# Docking Two Helices onto the Malonate Decarboxylase Acyl Carrier Protein

The target is the malonate decarboxylase acyl carrier protein from Bacillaceae. The site considered here combines a helix, running from P81 to E93, with nearby loop residues V22, G26, D27 and T80. Its chemistry is mixed. V83 and L86 offer nonpolar surface and G82 leaves little bulk, yet the acids D27, E89 and E93 lie close to the bases K85 and R87. A binder must therefore bury nonpolar side chains while placing each charge beside an opposite one.

Target sequence: MEKISYTFPATKQIEHFAHVGVVGSGDLEVIIKPTNHSKTNITIRTGIRGYKTIWESVIHRFFQEHDISAEVKINDFGATPGVVKLRLEQALEVCCHDKYNKN

The binder is a 75-residue helical miniprotein.

Starting sequence: MNAILLEAYRRLKAAGKAHFSKETVDFFRRLAGNGEESPMRLINKLVDFVADNSDSRAEKRSALQLFDIVRALAQ

Co-folded model of the target and the binder:
Amino acid sequence: MEKISYTFPATKQIEHFAHVGVVGSGDLEVIIKPTNHSKTNITIRTGIRGYKTIWESVIHRFFQEHDISAEVKINDFGATPGVVKLRLEQALEVCCHDKYNKN
Amino acid sequence: MNAILLEAYRRLKAAGKAHFSKETVDFFRRLAGNGEESPMRLINKLVDFVADNSDSRAEKRSALQLFDIVRALAQ
């Protein structure tokens, strides 16, 4: 498996862990752990070699729109960019559920 | 017709969780008309379409739920 890491500055604290996705072909597992380090640290383990540019594009786009002080772990089992985006959004909903689950 | 996609959609709708826009339903119907491609490739196209074109959280949840059902049926 290949390992890729990103770090972004962050200003917002979050209150809850998130663990979404499953170990399965075409999916990914996302774990978000709140931190007080004022940065978003993303670590990706992927079974698909040579996809670093795709990961960079998806991760930069996503975390430019979502400011969280957290450790983010992603275990990828061959997810498409759309599945990655939606699993990340699902994880964000869980760790910030009061904000995203209201009408 | 792709039987797995149609069955997955039926299950999601029966559960009251099929919250898709007209555009997404139209796209799904085109995908479900393709019996030659694997269900997993077709559902990935739907998820990519929703991810690229929708701002609706309910629609995005429905897309992931449909993806989960298709994967379970296609195993």

The binding effects and structures described here are computed, not measured in a laboratory.

In the starting model, the binder's helices 3 and 4 make the interface. From helix 3, V47 and A51 pack against G82 and L86, while D48 hydrogen-bonds to T80 and to the backbone of G82. From helix 4, L64 covers L86, R87 and Q90, and F67 covers D27 and V83. Around them, R57 and R61 pair with E93, K60 with E89, D68 with R87, and R71 with D27. Each mutant below is compared with the parent sequence, meaning the best design up to that point.

## M1→P

Annotation for M1→P: predicted affinity-neutral. The parent sequence is kept. Binder residue 1 lies in the N-terminal loop and has no steady contact with the target as either methionine or proline. The model adds packing between the binder's R57 and the target's N103, but this brings no predicted benefit. A terminus this remote probably has little direct say in binding.

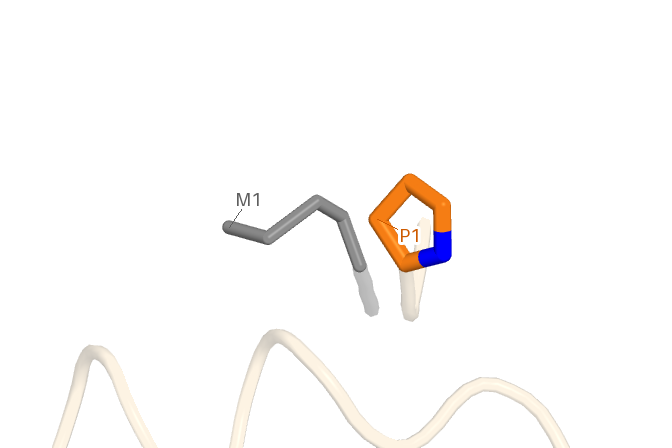
M1→P in close-up, with the old side chain in gray and the new one in orange; no target residue (these would be blue) is close enough to be drawn. In every panel, a dashed line is a polar contact in that particular model; the discussion ignores those that don't recur across predictions.

## A51→Y/R57→V

A51→Y/R57→V and its consequence for predicted complex formation with the target: a large loss. The parent sequence stays. A51, on helix 3, packs on G82 and L86, and its backbone hydrogen-bonds to K85. R57, on helix 4, pairs with E93 and packs on Y100. The mutant has no reliably modelled pose, so its new contacts cannot be read. Tyrosine is probably too bulky for alanine's place, and valine cannot pair with E93, but the two effects are not separated.

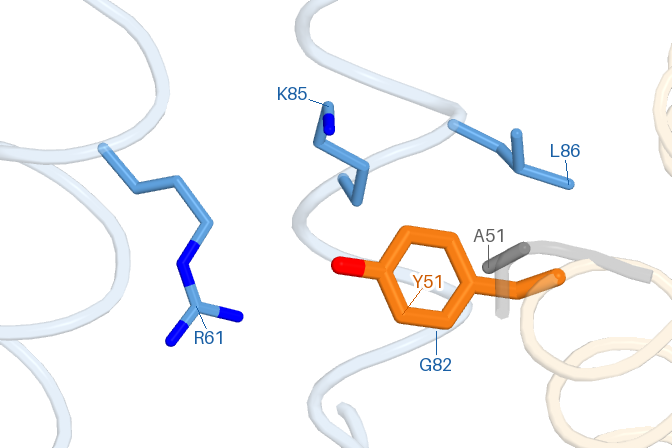
A51→Y in close-up, with target residues R61, G82, K85 and L86.

## K60→M/F67→W

The K60→M/F67→W mutant binds the target about equally well, by prediction, and the parent sequence is retained. Both positions are on helix 4. M60 still packs on L86 and E89 but gives up the salt bridge with E89, along with the lysine's unfavorable closeness to K85. W67 keeps the contacts with D27 and V83 and adds G26. Elsewhere, the binder's R57 gains a salt bridge with E89, and A51 loses its packing on L86. These gains and losses may roughly cancel.

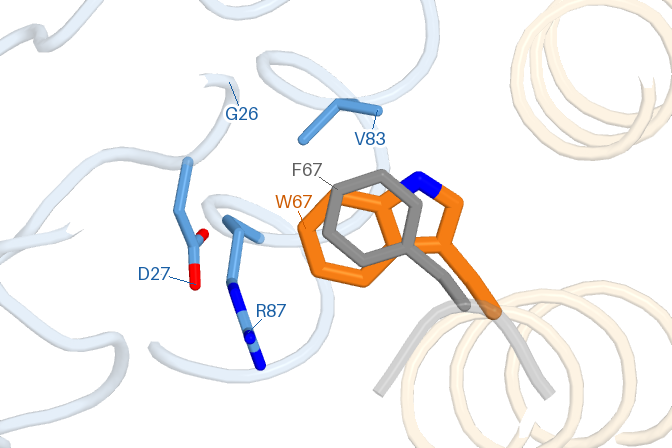
F67→W in close-up, with target residues G26, D27, V83 and R87.

## L64→A

Note re L64→A: predicted to weaken affinity for the target, by a large margin. The parent sequence stands. L64 sits on helix 4, where it packs on L86, R87 and Q90. No dependable pose emerges for the mutant. Because this mutation is made alone, the predicted loss belongs to it: alanine is probably too small to fill the space that leucine occupies against L86.

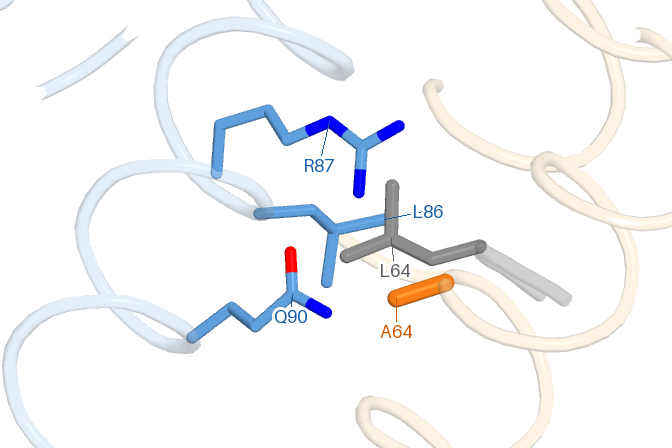
L64→A in close-up, with target residues L86, R87 and Q90.

## A51→R/F67→I

The A51→R/F67→I mutant is predicted to bind the target much worse, so the parent sequence remains. On helix 3, A51 packs on G82 and L86; on helix 4, F67 packs on D27 and V83. The model cannot place the mutant with confidence. One likely problem is R51, which brings a long, positively charged side chain to a tight spot near K85. I67 stays nonpolar but loses the aromatic ring, and its share of the loss is unknown.

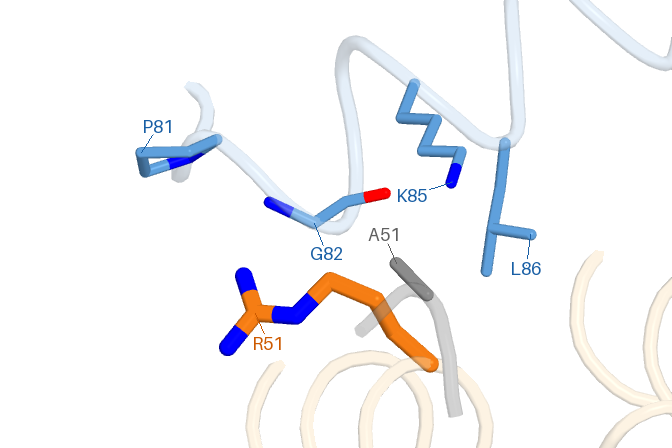
A51→R in close-up, with target residues P81, G82, K85 and L86.

## R57→P/K60→R

Annotation for R57→P/K60→R: predicted affinity-enhancing. This mutant becomes the parent sequence. On helix 4, P57 has no steady target contact, so the salt bridge with E93 and the packing on Y100 are gone. R60 keeps the salt bridge with E89 and the packing on L86. It is no longer listed close to K85, though it now lies near another like charge, the target's R61. A51 also loses its backbone hydrogen bond to K85. Relief from K85 may help, but the pair was tested together and neither mutation can claim the gain.

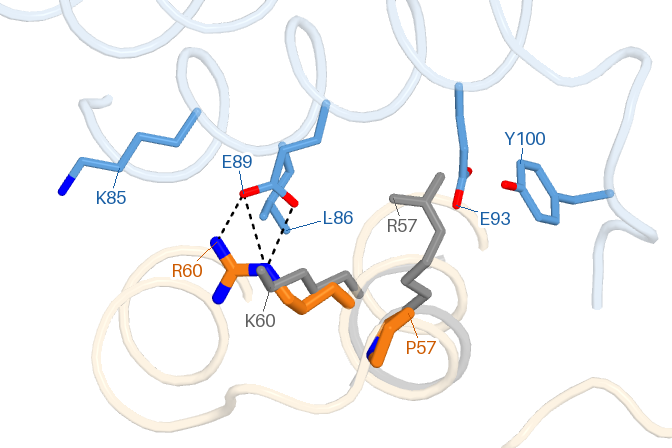
R57→P/K60→R in close-up, with target residues K85, L86, E89, E93 and Y100.

## R60→W/L64→W

R60→W/L64→W and its consequence for predicted complex formation with the target: a large loss. The parent sequence holds. Before the change, R60 pairs with E89 and packs on L86, while L64 packs on L86, R87 and Q90. Afterward the pose is too uncertain to interpret. Two large aromatic rings probably crowd this part of helix 4, and W60 cannot replace the arginine's charge opposite E89.

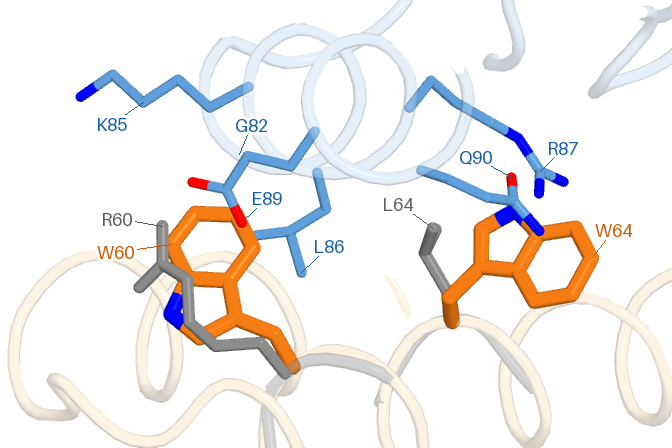
R60→W/L64→W laid onto the earlier design's pose, with target residues G82, K85, L86, R87, E89 and Q90.

## M1→P in the new parent

The M1→P mutant binds the target about equally well, probably, and the parent sequence is unchanged. The same terminal mutation is now tested beside P57 and R60. Residue 1 again has no steady contact with the target before or after, which fits the predicted lack of effect.

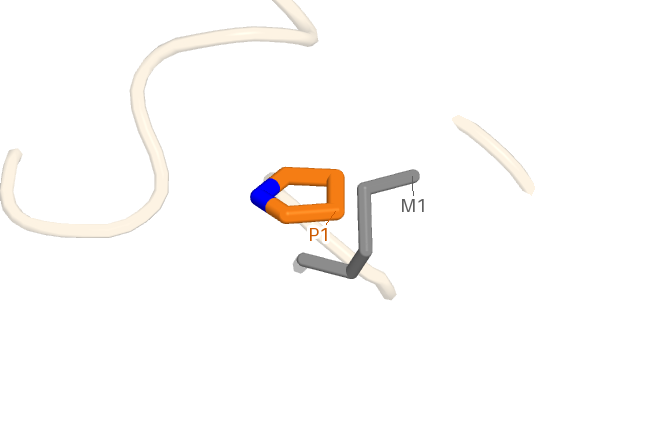
M1→P in close-up in the later parent, with no target residue close enough to be drawn.

## F67→N/D68→E

Note re F67→N/D68→E: predicted to weaken affinity for the target substantially. The parent sequence stays in place. These neighbors on helix 4 do different work: F67 packs on D27 and V83, while D68 forms a salt bridge with R87 despite lying near the like-charged D27. The mutant's pose is unreliable. N67 offers less nonpolar surface than phenylalanine and no charge for D27, a plausible source of loss. E68 keeps the negative charge on a longer side chain, and its separate effect is unknown.

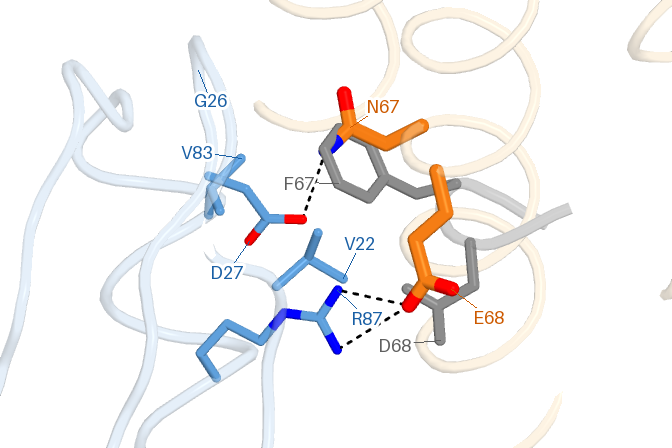
F67→N/D68→E in close-up, with target residues V22, G26, D27, V83 and R87.

## L64→Y

The L64→Y mutant is predicted to bind the target much worse, and the parent sequence is kept. Leucine's packing on L86, R87 and Q90 is again at stake, this time in a single mutation. The model finds no trustworthy arrangement for the tyrosine. Its larger, partly polar side chain probably does not fit where leucine does.

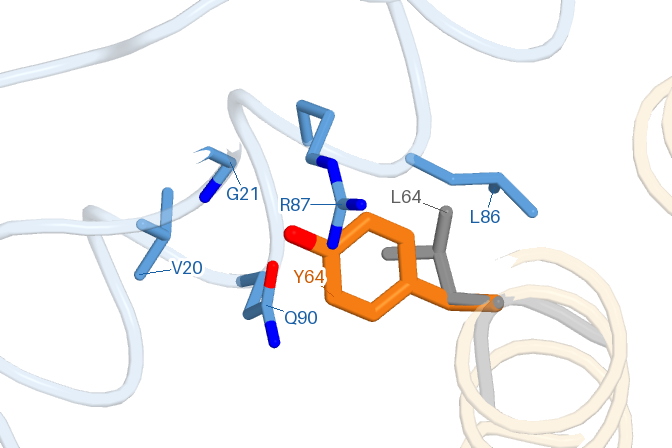
L64→Y laid onto the earlier design's pose, with target residues V20, G21, L86, R87 and Q90.

## R60→M/R71→Q

Annotation for R60→M/R71→Q: predicted strongly affinity-reducing. The parent sequence survives. Both arginines are on helix 4 and both face acids: R60 pairs with E89 and packs on L86, while R71 pairs with D27 and packs on V22 and D27. The mutant's contacts cannot be modelled with confidence. Neither replacement carries a charge, so the loss of both salt bridges is a likely cause, though not one that can be assigned to either position.

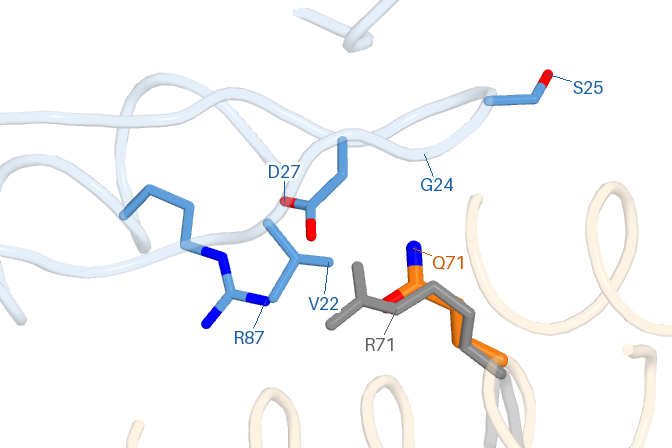
R71→Q in close-up, with target residues V22, G24, S25, D27 and R87.

## A3→P/F67→K

A3→P/F67→K and its consequence for predicted complex formation with the target: a gain. This mutant is the new parent sequence. Residue 3, on helix 1, has no steady target contact in either form. K67 still packs on D27 and V83, and adds a salt bridge with D27 and a side-chain hydrogen bond to the backbone of G26. Some packing disappears: N44 on T80, V47 on G82, and R71 on D27. Lysine's positive charge beside D27 is a plausible benefit, but the two mutations arrived together.

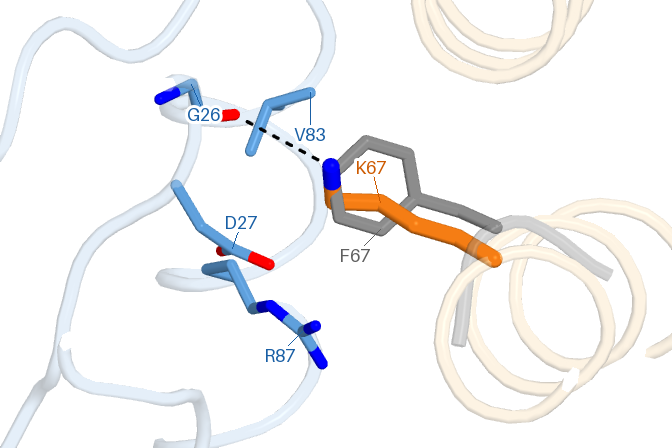
F67→K in close-up, with target residues G26, D27, V83 and R87.

## A63→E

The A63→E mutant binds the target much worse, probably, so the parent sequence carries on. A63, on helix 4, only grazes L86. E63 reaches it more fully, yet more contact does not mean a better predicted result. The binder's K67 loses its packing on V83, and R60 comes close to the like-charged K85. A charged carboxylate is probably a poor partner for nonpolar L86.

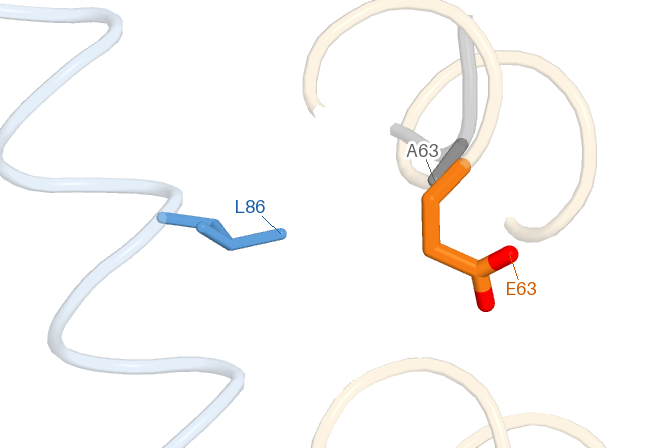
A63→E in close-up, with target residue L86.

## I69→R

Note re I69→R: predicted to improve affinity for the target. R69 is carried forward into the parent sequence. This helix 4 position has no steady target contact as isoleucine or as arginine, and no other contact change is seen. The contacts therefore do not explain the gain.

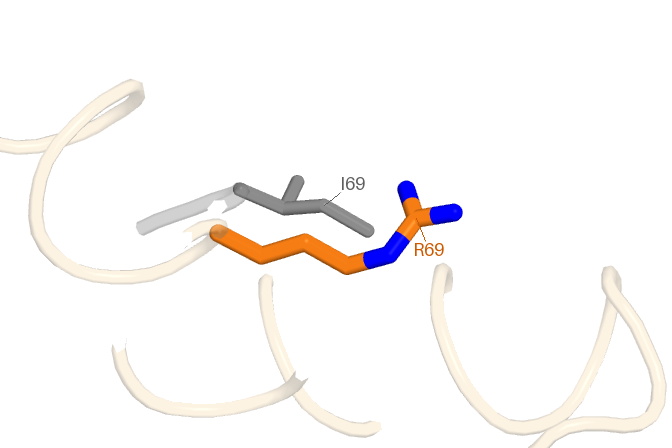
I69→R in close-up, with no target residue close enough to be drawn.

## R61→Q/R71→H

The R61→Q/R71→H mutant is predicted to bind the target worse, leaving the parent sequence as it was. On helix 4, R61 packs on E93 and forms a salt bridge with it; Q61 has no steady target contact. R71 packs on V22 and pairs with D27; H71 keeps only the packing. Losing two charge pairs probably accounts for the decline, but the share of each is unresolved.

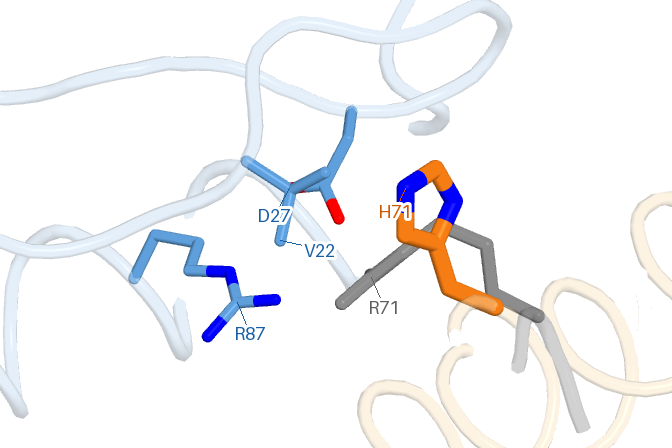
R71→H in close-up, with target residues V22, D27 and R87.

## K67→M

Annotation for K67→M: predicted affinity-reducing. The parent sequence is retained. M67 still packs on V83, but the salt bridge with D27, the packing on D27 and the hydrogen bond to the backbone of G26 all vanish. R71 gains packing on D27, which does not make up the difference. This single mutation suggests that lysine's charge matters here beyond its nonpolar reach.

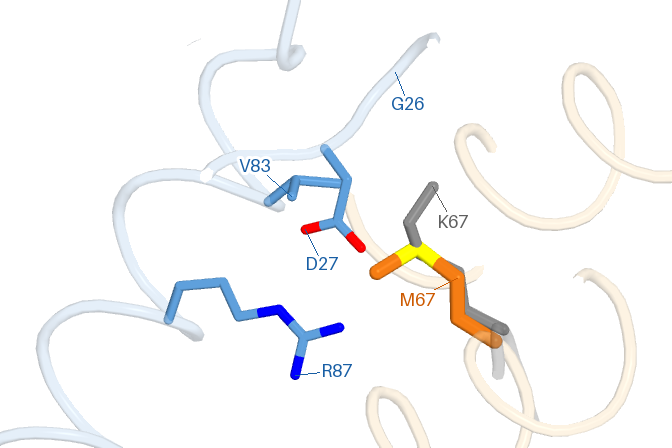
K67→M in close-up, with target residues G26, D27, V83 and R87.

## The best design and what this target wants

The overall best is the parent with A3→P, R57→P, K60→R, F67→K and I69→R, predicted to bind far better than the start.

Final sequence: MNPILLEAYRRLKAAGKAHFSKETVDFFRRLAGNGEESPMRLINKLVDFVADNSDSPAERRSALQLKDRVRALAQ

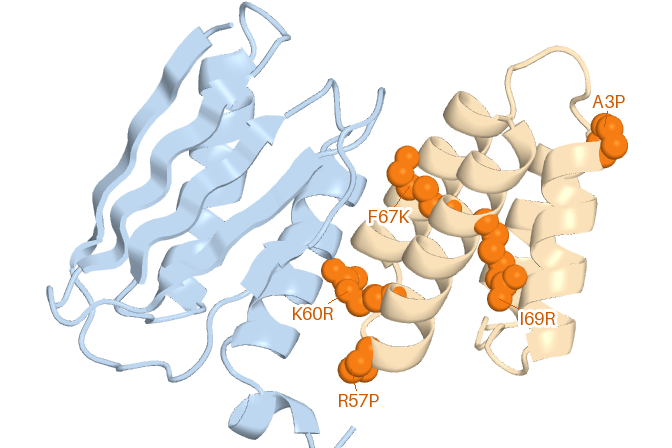
The whole final complex, with the target in pale blue, the binder in pale orange, and the side chains that differ from the start as orange spheres.

The predictions favor a compact nonpolar center ringed by matched charges. Position 64 gives the clearest lesson: it wants leucine, since alanine and tyrosine each bring a large predicted loss alone, and tryptophan fails in a pair. Position 51 appears to want something small beside G82 and L86; tyrosine and arginine both fare badly there, though only in pairs. V47 completes this center and was never varied.

Around it, position 67 favors a long, positively charged side chain that can reach D27 and G26 while packing on V83. Lysine beats methionine there in a direct comparison, although its advantage over phenylalanine was seen only alongside A3→P. Arginines at 61 and 71 suit E93 and D27, and arginine at 60 suits E89, but the evidence for all three comes from paired mutations. Methionine at 60 was even neutral beside F67→W. On helix 3, D48 hydrogen-bonds to T80 and the backbone of G82, N44 to the backbone of G26, and D52 pairs with K85; none of these was tested.

What to avoid is bulk at 51, any of the tested replacements for leucine at 64, and an acid at 63 facing L86. Contact counting alone is a poor guide: E63 gains packing and loses predicted affinity, while R69 touches nothing and still improves the prediction.